# Mutating a nanobody against Endonuclease III

Our target was bacterial Endonuclease III: MRNKKSEAARLEKILALLKGPEEEPKPGLVFGSPWELLVSTILSAQCTDKRVNATTPALFARFPGPEELASAKVAEVEEIIRSIGLFRNKARNIVEAAKAVVRDHKGEVPSAREELEALPGVGRKTASVVLSQGFNVPAFAVDTHVGRVCYRLGFSRSKAPPEVEKSVTALLPEEKWRSAHLILIRHGRAICTARTPKCPVCPVLELCPRVGLGKLL

The starting nanobody, numbered sequentially like the target, was: QVQLQESGGGLVQAGGSLRLSCAASGTLSGIIAYGWYRQAPGKEREFVAAIRNTGGTSYADSVKGRFTISRDNAKNTVYLQMNSLKPEDTAVYYCAVYKPSPSYLGIYEYWGQGTQVTVSS

Here is the predicted structure of the unmutated complex.
């Protein structure tokens, strides 16, 4: 419940320190189009970007676009993505998403949130990723890493994605939302991990109230 | 990409002092923190101290008040001043550097070869 102006300033300072001088944040998933990003993001649920990136070249070689995947046998898709967790549901979802894109959107991934969220296997987090990373439409995606980091930093009263999204977007101008997501998810994966966060080497430790954490060491 | 060279270890009597140095070379931009760790024979490596790129420091409880970490940015060197040494401080001391990965969402850890500190009673 801090002053909104002072909390916005603290968040901007945190993001600057986490970004660092050399490295512009980049998406972890490898993709060549909004369609590839949509598919890859559905596959990435409860799965590492590394595993998804190792799998999607074969998938897109066999099914280059939504038309090809819409006509696919689900069993063939399952075989290609078998190494990905929850592959049966994900295979069904990406085939059905492809059918919806072909049928309802003339084979082009929609750039409107409501239309994206209507696609099978696409919730708010996936829609926000596609909007921000595929279309440069302002959106702030919240996954478990971003939720954890924002809660521990004291920007949200809970880790719940709707509350985290509301709290962070109220503190930042729209043009910073995409970069904030990428900076925060990197931090959550590398330093502010779910188990045994690396607080002694965290560049924002002095700005962090460490909400929900025990002794530093 | 980052090379670390520790020095300053040796044999010292309990109650004495040593100053460890860790010289860093290579591609040093983007480093977020330096750390000192130690490993006694038959034990796991444990955290000793860290200094962040902001200048903030952290210490393990076992060394608080006795050890001080510092850095000299002009020399790209991190120091560990060890005072009031105890036999329990006997270990190989390692310098570490933390740097965000440019290619993947992750963090690189670079380690030195270690320097022996022996505290006799």
């Amino acid at each position: 419940m801090r002053n909104k102006k002072s909390e916005a300033a603290r968040l901007e300072k945190i993001l600057a320190l986490l970004k660092g001088p050399e490295e512009e944040p980049k998406p972890g998933l490898v993709f060549g189009s909004p369609w590839e990003l949509l598919v890859s993001t559905i596959l990435s649920a409860q799965c590492t970007d590394k595993r998804v990136n190792a799998t999607t070249p074969a998938l897109f070689a066999r099914f280059p676009g939504p038309e090809e995947l819409a006509s696919a046998k689900v069993a063939e898709v399952e075989e290609i993505i078998r190494s990905i967790g929850l592959f049966r549901n994900k295979a069904r979802n990406i085939v059905e998403a492809a059918k919806a894109v072909v049928r309802d959107h003339k084979g082009e991934v929609p750039s409107a949130r409501e239309e994206l969220e209507a696609l099978p296997g696409v919730g708010r987090k996936t829609a926000s990723v596609v909007l921000s990373q595929g279309f440069n439409v302002p959106a702030f995606a919240v996954d478990t890493h971003v939720g954890r980091v924002c809660y521990r930093l004291g920007f949200s009263r809970s880790k719940a994605p709707p509350e985290v999204e509301k709290s962070v977007t109220a503190l930042l101008p729209e043009e910073k939302w995409r970069s904030a997501h990428l900076i925060l998810i990197r931090h959550g994966r590398a330093i502010c991990t779910a188990r045994t966060p690396k607080c002694p080497v965290c560049p924002v430790l002095e700005l962090c109230p460490r909400v929900g954490l025990g002794k530093l060491l | 990409q980052v090379q670390l060279q520790e020095s300053g270890g040796g044999l010292v009597q309990a109650g004495g002092s040593l100053r460890l140095s860790c010289a860093a070379s290579g591609t040093l931009s983007g480093i977020i923190a330096y750390g000192w760790y130690r490993q006694a024979p038959g034990k796991e490596r444990e955290f000793v101290a860290a200094i962040r790129n902001t200048g903030g420091t952290s210490y393990a409880d076992s060394v608080k008040g006795r050890f001080t970490i510092s850095r000299d940015n002009a020399k790209n060197t991190v120091y560990l001043q060890m005072n009031s040494l105890k036999p329990e401080d006997t270990a190989v001391y390692y310098c570490a550097v933390y740097k965000p990965s440019p290619s993947y969402l992750g963090i690189y850890e670079y380690w030195g070869q270690g320097t022996q500190v022996t505290v006799s009673s």

Every structure and binding change here came from a computational model judging predicted interfaces, and none was measured.

## Y59T

Predicted binding by the Y59T design resembled that of the starting nanobody. This CDR2 tyrosine only grazed target L217, as did the smaller threonine, so the aromatic ring seemed to contribute little. The starting sequence remained the best design so far.

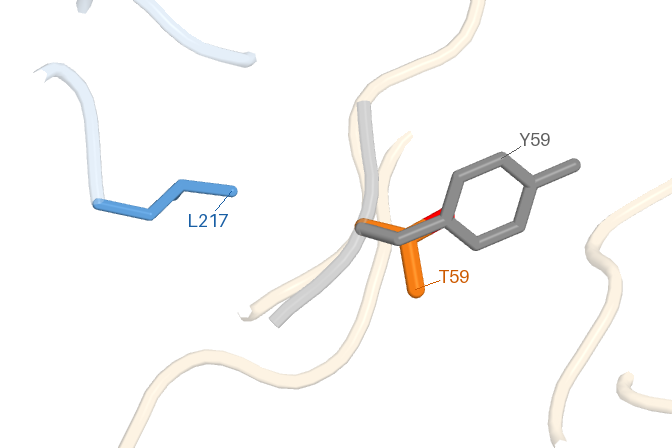
Y59T beside target L217, with the old side chain in gray, the new one in orange and the target in blue. Here and below, any dashes link polar atoms that lie close in one sampled model; the description keeps to bonds found in a majority of the models.

## S101N/L105N

Against the target, S101N/L105N was predicted to perform better than the best design so far. Both mutations lay in CDR3, where neither original residue had a lasting contact. N101 still had none, but N105 hydrogen-bonded to the backbone of target L182 and rested against target R186, both in a helix.

An amide can make a hydrogen bond that a leucine side chain cannot. That made N105 the likelier contributor, although this design could not separate the two. Both mutations were carried forward.

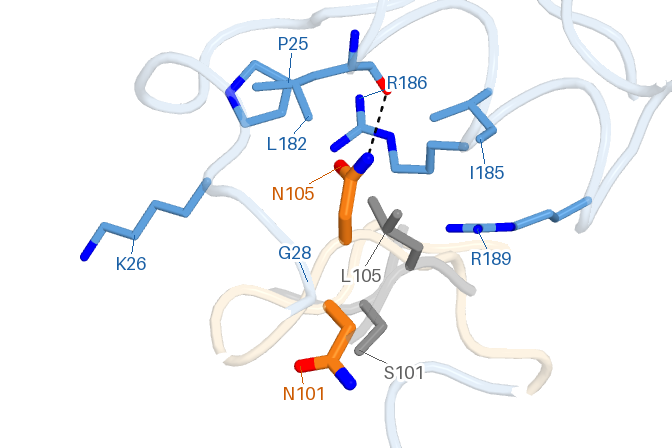
S101N/L105N, shown with target residues including L182, I185 and R186.

## R52N/Y98K

When R52N/Y98K was assessed, the modelled binder fell far short of the best design so far. R52, in CDR2, had hydrogen-bonded to the backbone of target P200, lain against target P200, V201, C202 and L205, and formed a salt bridge with target E206. Y98, in CDR3, had leaned on target V201.

The mutant could not be placed reliably, so its contacts were unknown. Asparagine lacks arginine's reach and charge, and lysine brought a charge to a nonpolar contact, so either could have hurt. The pair was dropped.

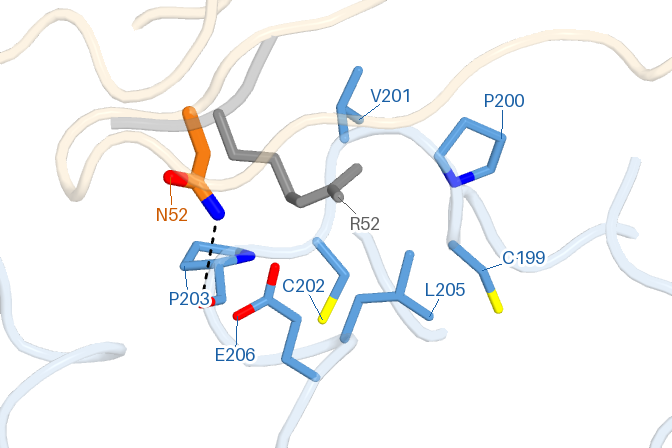
R52N, shown with target residues including P200, V201, C202, L205 and E206.

## S103R/G106S

With S103R/G106S, predicted binding improved. Yet these CDR3 residues did little directly: R103 merely brushed target K26 and P27, and S106 skimmed target R186, as the glycine had.

The gains appeared in their neighbours. Binder P102 met target E23 and made a backbone-to-backbone hydrogen bond with target K26, while binder N105 settled against target L182. Perhaps the loop sat differently, but neither mutation could be credited alone. Both were kept.

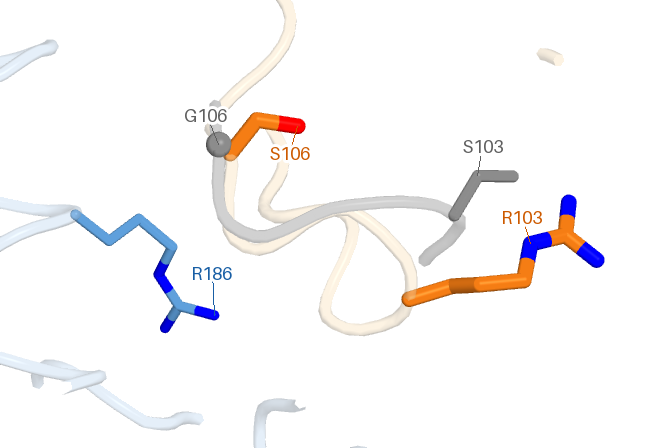
S103R/G106S, shown with target R186.

## P102G/N105L

By the model's reckoning, P102G/N105L was a far weaker binder than the best design so far. In CDR3, G102 kept the backbone hydrogen bond to target K26 but lost proline's contact with target E23. L105 lay against target G28, L182 and R186, without the hydrogen bond to the L182 backbone.

The missing bond, a floppier glycine-containing loop, or both could have been responsible. Neither mutation was kept.

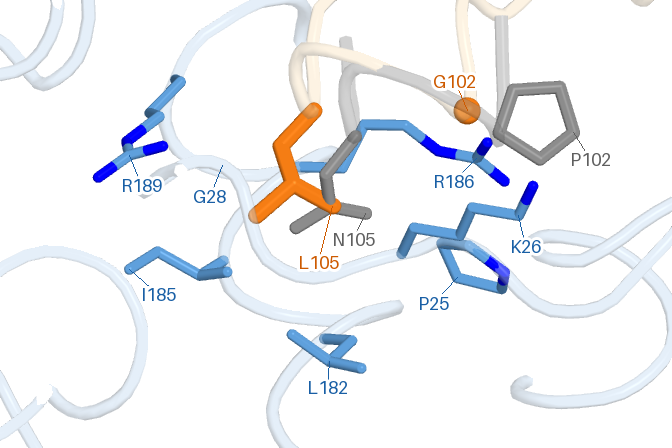
P102G/N105L, shown with target residues including K26, G28, L182 and R186.

## P100I

The computed outcome of P100I for engagement of the target was an improvement. This CDR3 proline had hardly reached target R186, whereas isoleucine sat firmly against it, and binder N105 gained a hydrogen bond to the same arginine.

Arginine has a hydrocarbon stem that can suit a branched nonpolar neighbour. The closer fit apparently outweighed binder P102 losing its contact with target E23 and its hydrogen bond to target K26. P100I joined the best design so far.

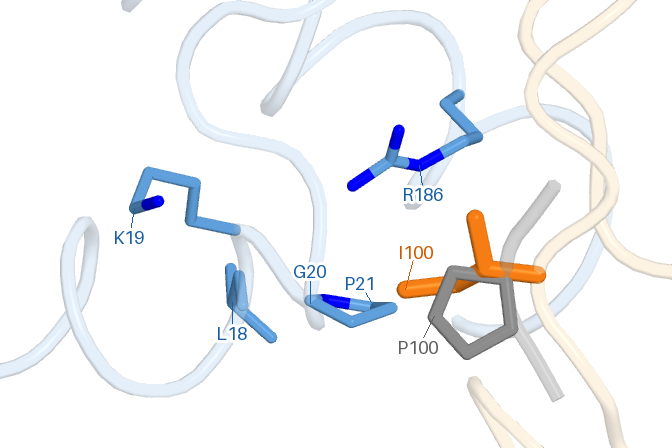
P100I, shown with target L18, K19, G20, P21 and R186.

## R103L

Modelled binding by R103L was much like that of the best design so far. The CDR3 arginine had only skirted target P27 and G28, and leucine found no regular partner. A positive charge therefore seemed unnecessary here, but R103 stayed.

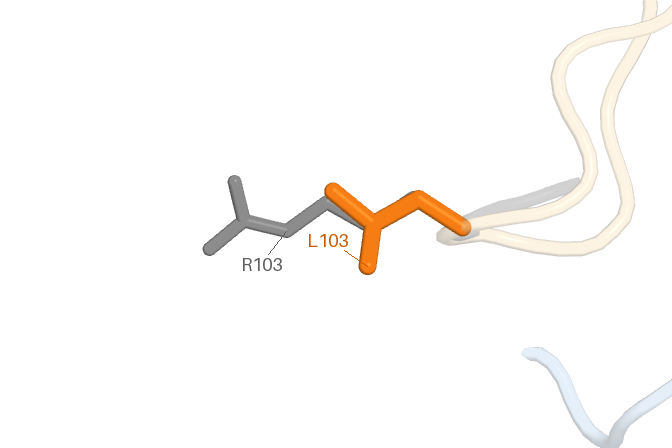
R103L, with no target residue near enough to be drawn.

## Y98L/E109L

Against the target, Y98L/E109L was predicted to perform worse than the best design so far. In CDR3, L98 still met target V201, but L109 could not maintain glutamate's salt bridge with target K198. Elsewhere, binder I32 and A50 parted from target I191 and P200 respectively, although binder R52 gained a hydrogen bond to the backbone of target C202.

The cost could have come from the lost ring, the replaced glutamate or the wider rearrangement. The pair was set aside.

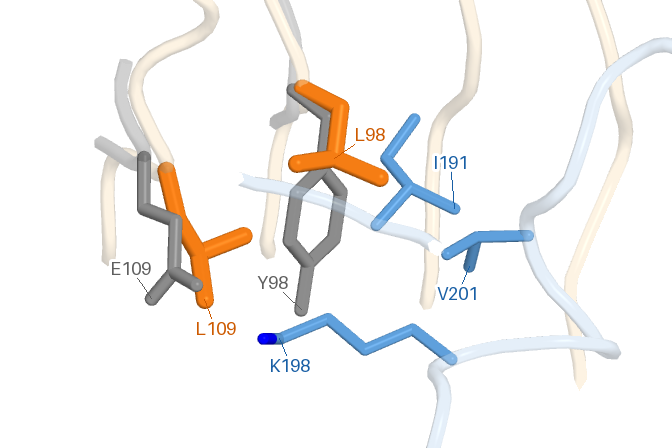
Y98L/E109L, shown with target I191, K198 and V201.

## I107F

Once I107F was assessed, the binder was predicted to underperform the best design so far by a wide margin. This CDR3 isoleucine had nestled against R186, A190 and I191 on the target's helical surface. Phenylalanine kept the latter two but lost R186.

Both side chains are hydrophobic, so shape was the probable issue: a large, flat ring may not have fitted where a compact, branched group did. I107 was retained.

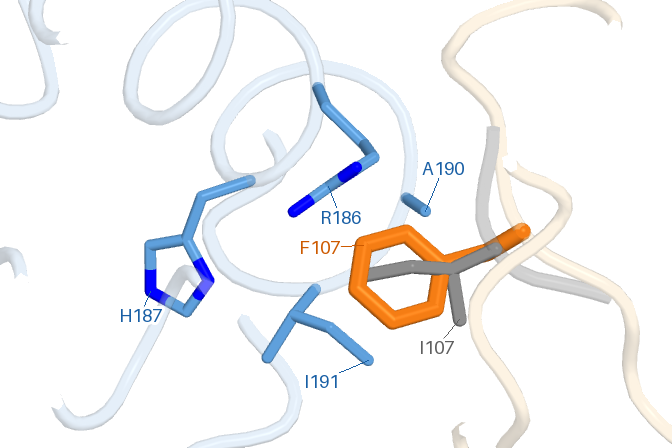
I107F, shown with target R186, H187, A190 and I191.

## N105L

With N105L alone, predicted binding weakened sharply. Leucine touched target G28 and R186, but gave up the hydrogen bonds to target R186 and the L182 backbone, along with the close fit against L182. Binder I107 also lost hold of target R186.

This design isolated position 105, and it agreed with both earlier pairs that changed it. The asparagine's polar contacts probably held this part of CDR3 against the helix. N105 stayed.

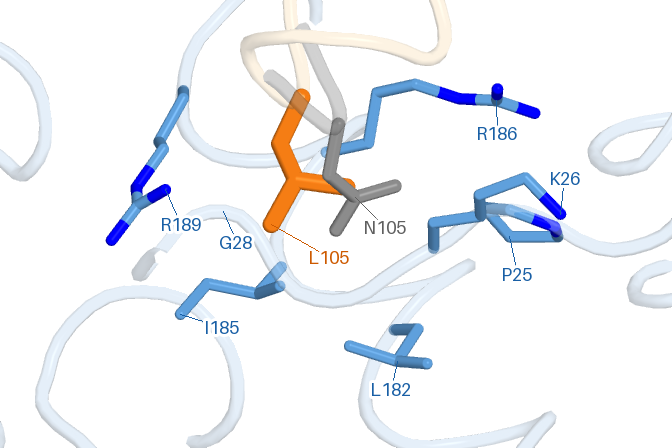
N105L, shown with target residues including G28, L182 and R186.

## S58I/R103S

By the model's reckoning, S58I/R103S was about as good a binder as the best design so far. In CDR2, I58 kept serine's contact with target P200 and also reached target L216 and L217. In CDR3, S103 only brushed target P27.

Binder R52 added contacts with target P203 and the C202 backbone, while binder A50 lost target P200. The extra contacts brought no evident net benefit, and the pair was not adopted.

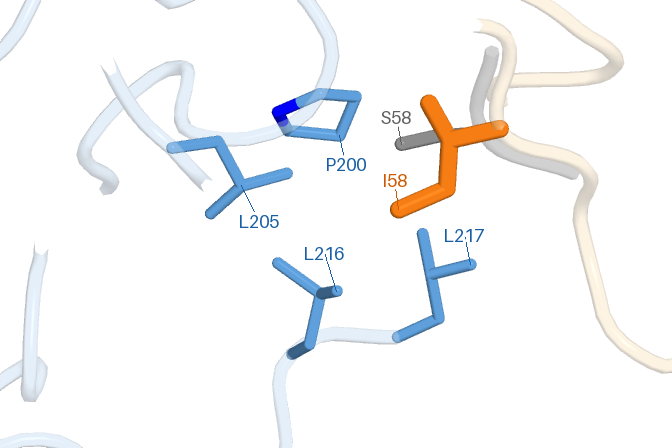
S58I, shown with target P200, L205, L216 and L217.

## A50G

For engagement of the target, the predicted outcome of A50G was essentially no change. Removing this CDR2 methyl group removed its contact with target P200, leaving a faint touch on target V201. Possibly in compensation, binder R52 hydrogen-bonded to the backbone of target C202 and binder Y98 reached target I191. A50 remained.

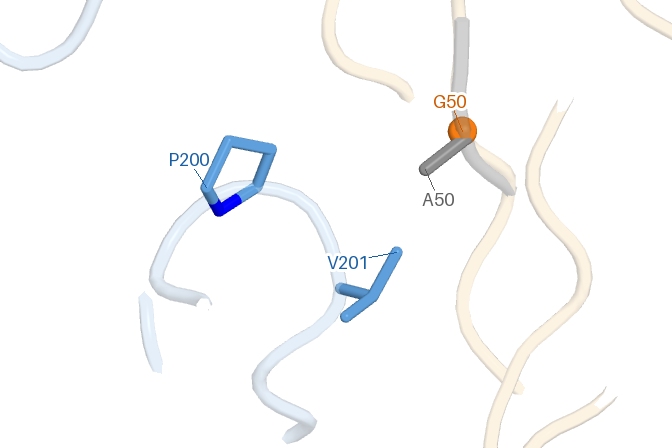
A50G, shown with target P200 and V201.

## Y59N/Y104K

Computed binding by Y59N/Y104K resembled that of the best design so far. CDR2 position 59 grazed target L217 before and after. In CDR3, Y104 had skimmed target G28 and N53, and lysine skimmed only G28. Both rings appeared peripheral, and neither mutation was carried forward.

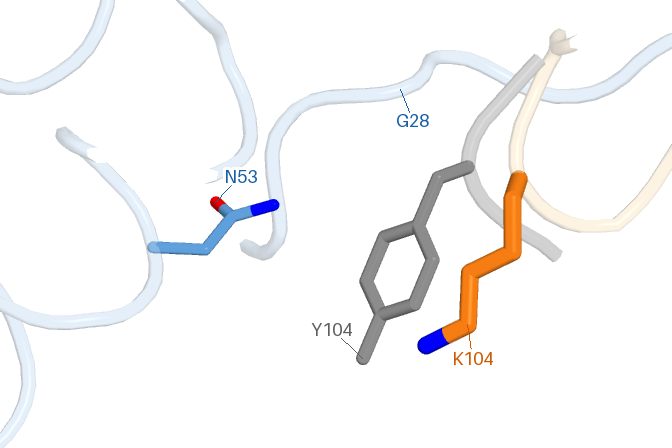
Y104K, shown with target G28 and N53.

## G30D/Y104D

Against the target, G30D/Y104D was expected to perform on par with the best design so far. In CDR1, G30 had lightly touched target P21, whereas aspartate pressed against target E22, bringing like charges together. Added contact and repulsion may have cancelled out. In CDR3, D104 scarcely reached target G28. The pair was left behind.

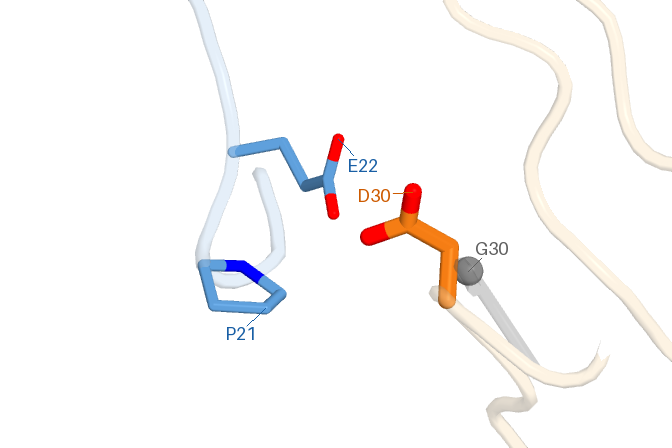
G30D, shown with target P21 and E22.

## G56F/Y98H

When G56F/Y98H was assessed, the modelled binder performed like the best design so far. In CDR2, F56 rested on target E206, which glycine had hardly reached. In CDR3, H98 kept target V201 and added target I191, suggesting that a smaller ring could serve.

Binder R52 gained a hydrogen bond to the backbone of target C202, and binder A50 lost target P200. The contacts did not explain why the gains brought no advantage. Neither mutation was kept.

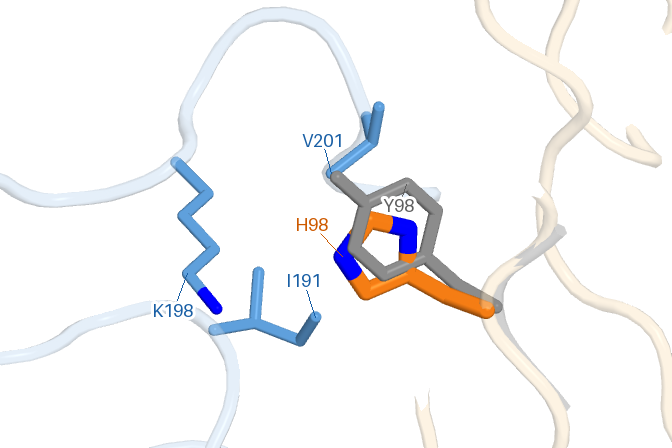
Y98H, shown with target I191, K198 and V201.

## E109Q

With E109Q, predicted binding held steady. The neutral glutamine lost the CDR3 salt bridge to target K198, while binder I100 picked up target P21. The bridge thus looked dispensable, and its loss alone was unlikely to explain the Y98L/E109L result. E109 stayed.

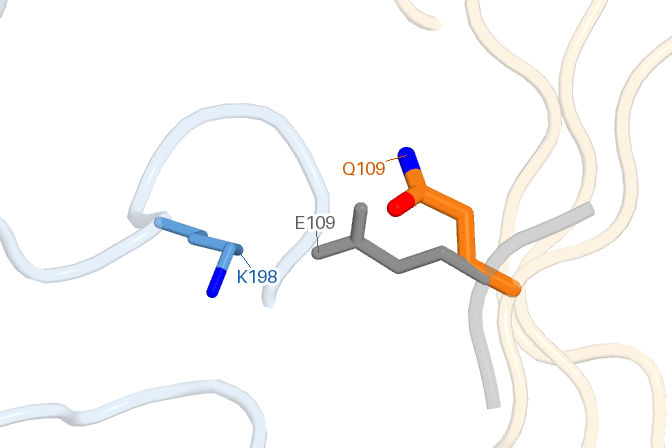
E109Q, shown with target K198.

## P100I/S101N/S103R/L105N/G106S

The best design overall carried these five mutations, all in CDR3. It was predicted to bind far better than the starting nanobody, and its interface was modelled with confidence.

Its sequence was: QVQLQESGGGLVQAGGSLRLSCAASGTLSGIIAYGWYRQAPGKEREFVAAIRNTGGTSYADSVKGRFTISRDNAKNTVYLQMNSLKPEDTAVYYCAVYKINPRYNSIYEYWGQGTQVTVSS

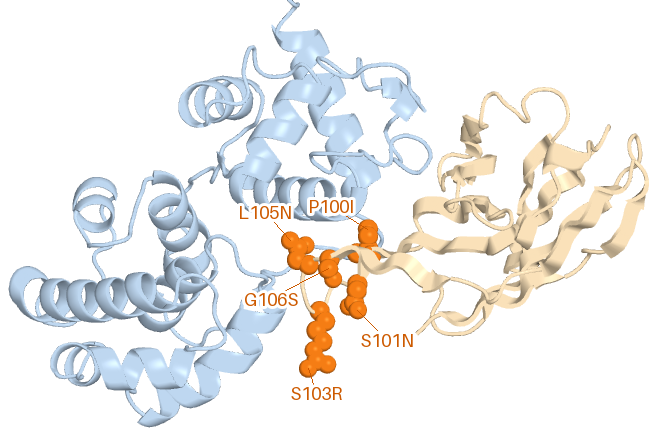
The whole final complex, with the target in pale blue, the binder in pale orange and the side chains that differ from the start as orange spheres.

So what did this target want from a binder? At the target's helical surface from L182 to I191, the predictions favored hydrogen bonding flanked by branched nonpolar side chains. That meant an asparagine at binder position 105, bonded to target R186 and the L182 backbone, with isoleucines at 100 and 107 against the same arginine. Single mutations supported each of these choices.

Around target P200 and V201, the favored designs kept the long, positive binder R52, which also reached target E206, and a ring at binder position 98, although neither was tested alone. Binder I32, A33 and F47 supplied nonpolar contacts but were never varied. Binder positions 30, 50, 56, 58, 59, 103, 104 and 109 each tolerated a replacement, and added bulk at 56 or 58 brought no evident gain.

Above all, the predictions argued against leucine at 105, phenylalanine at 107 and the R52N/Y98K pair, and less strongly against Y98L/E109L.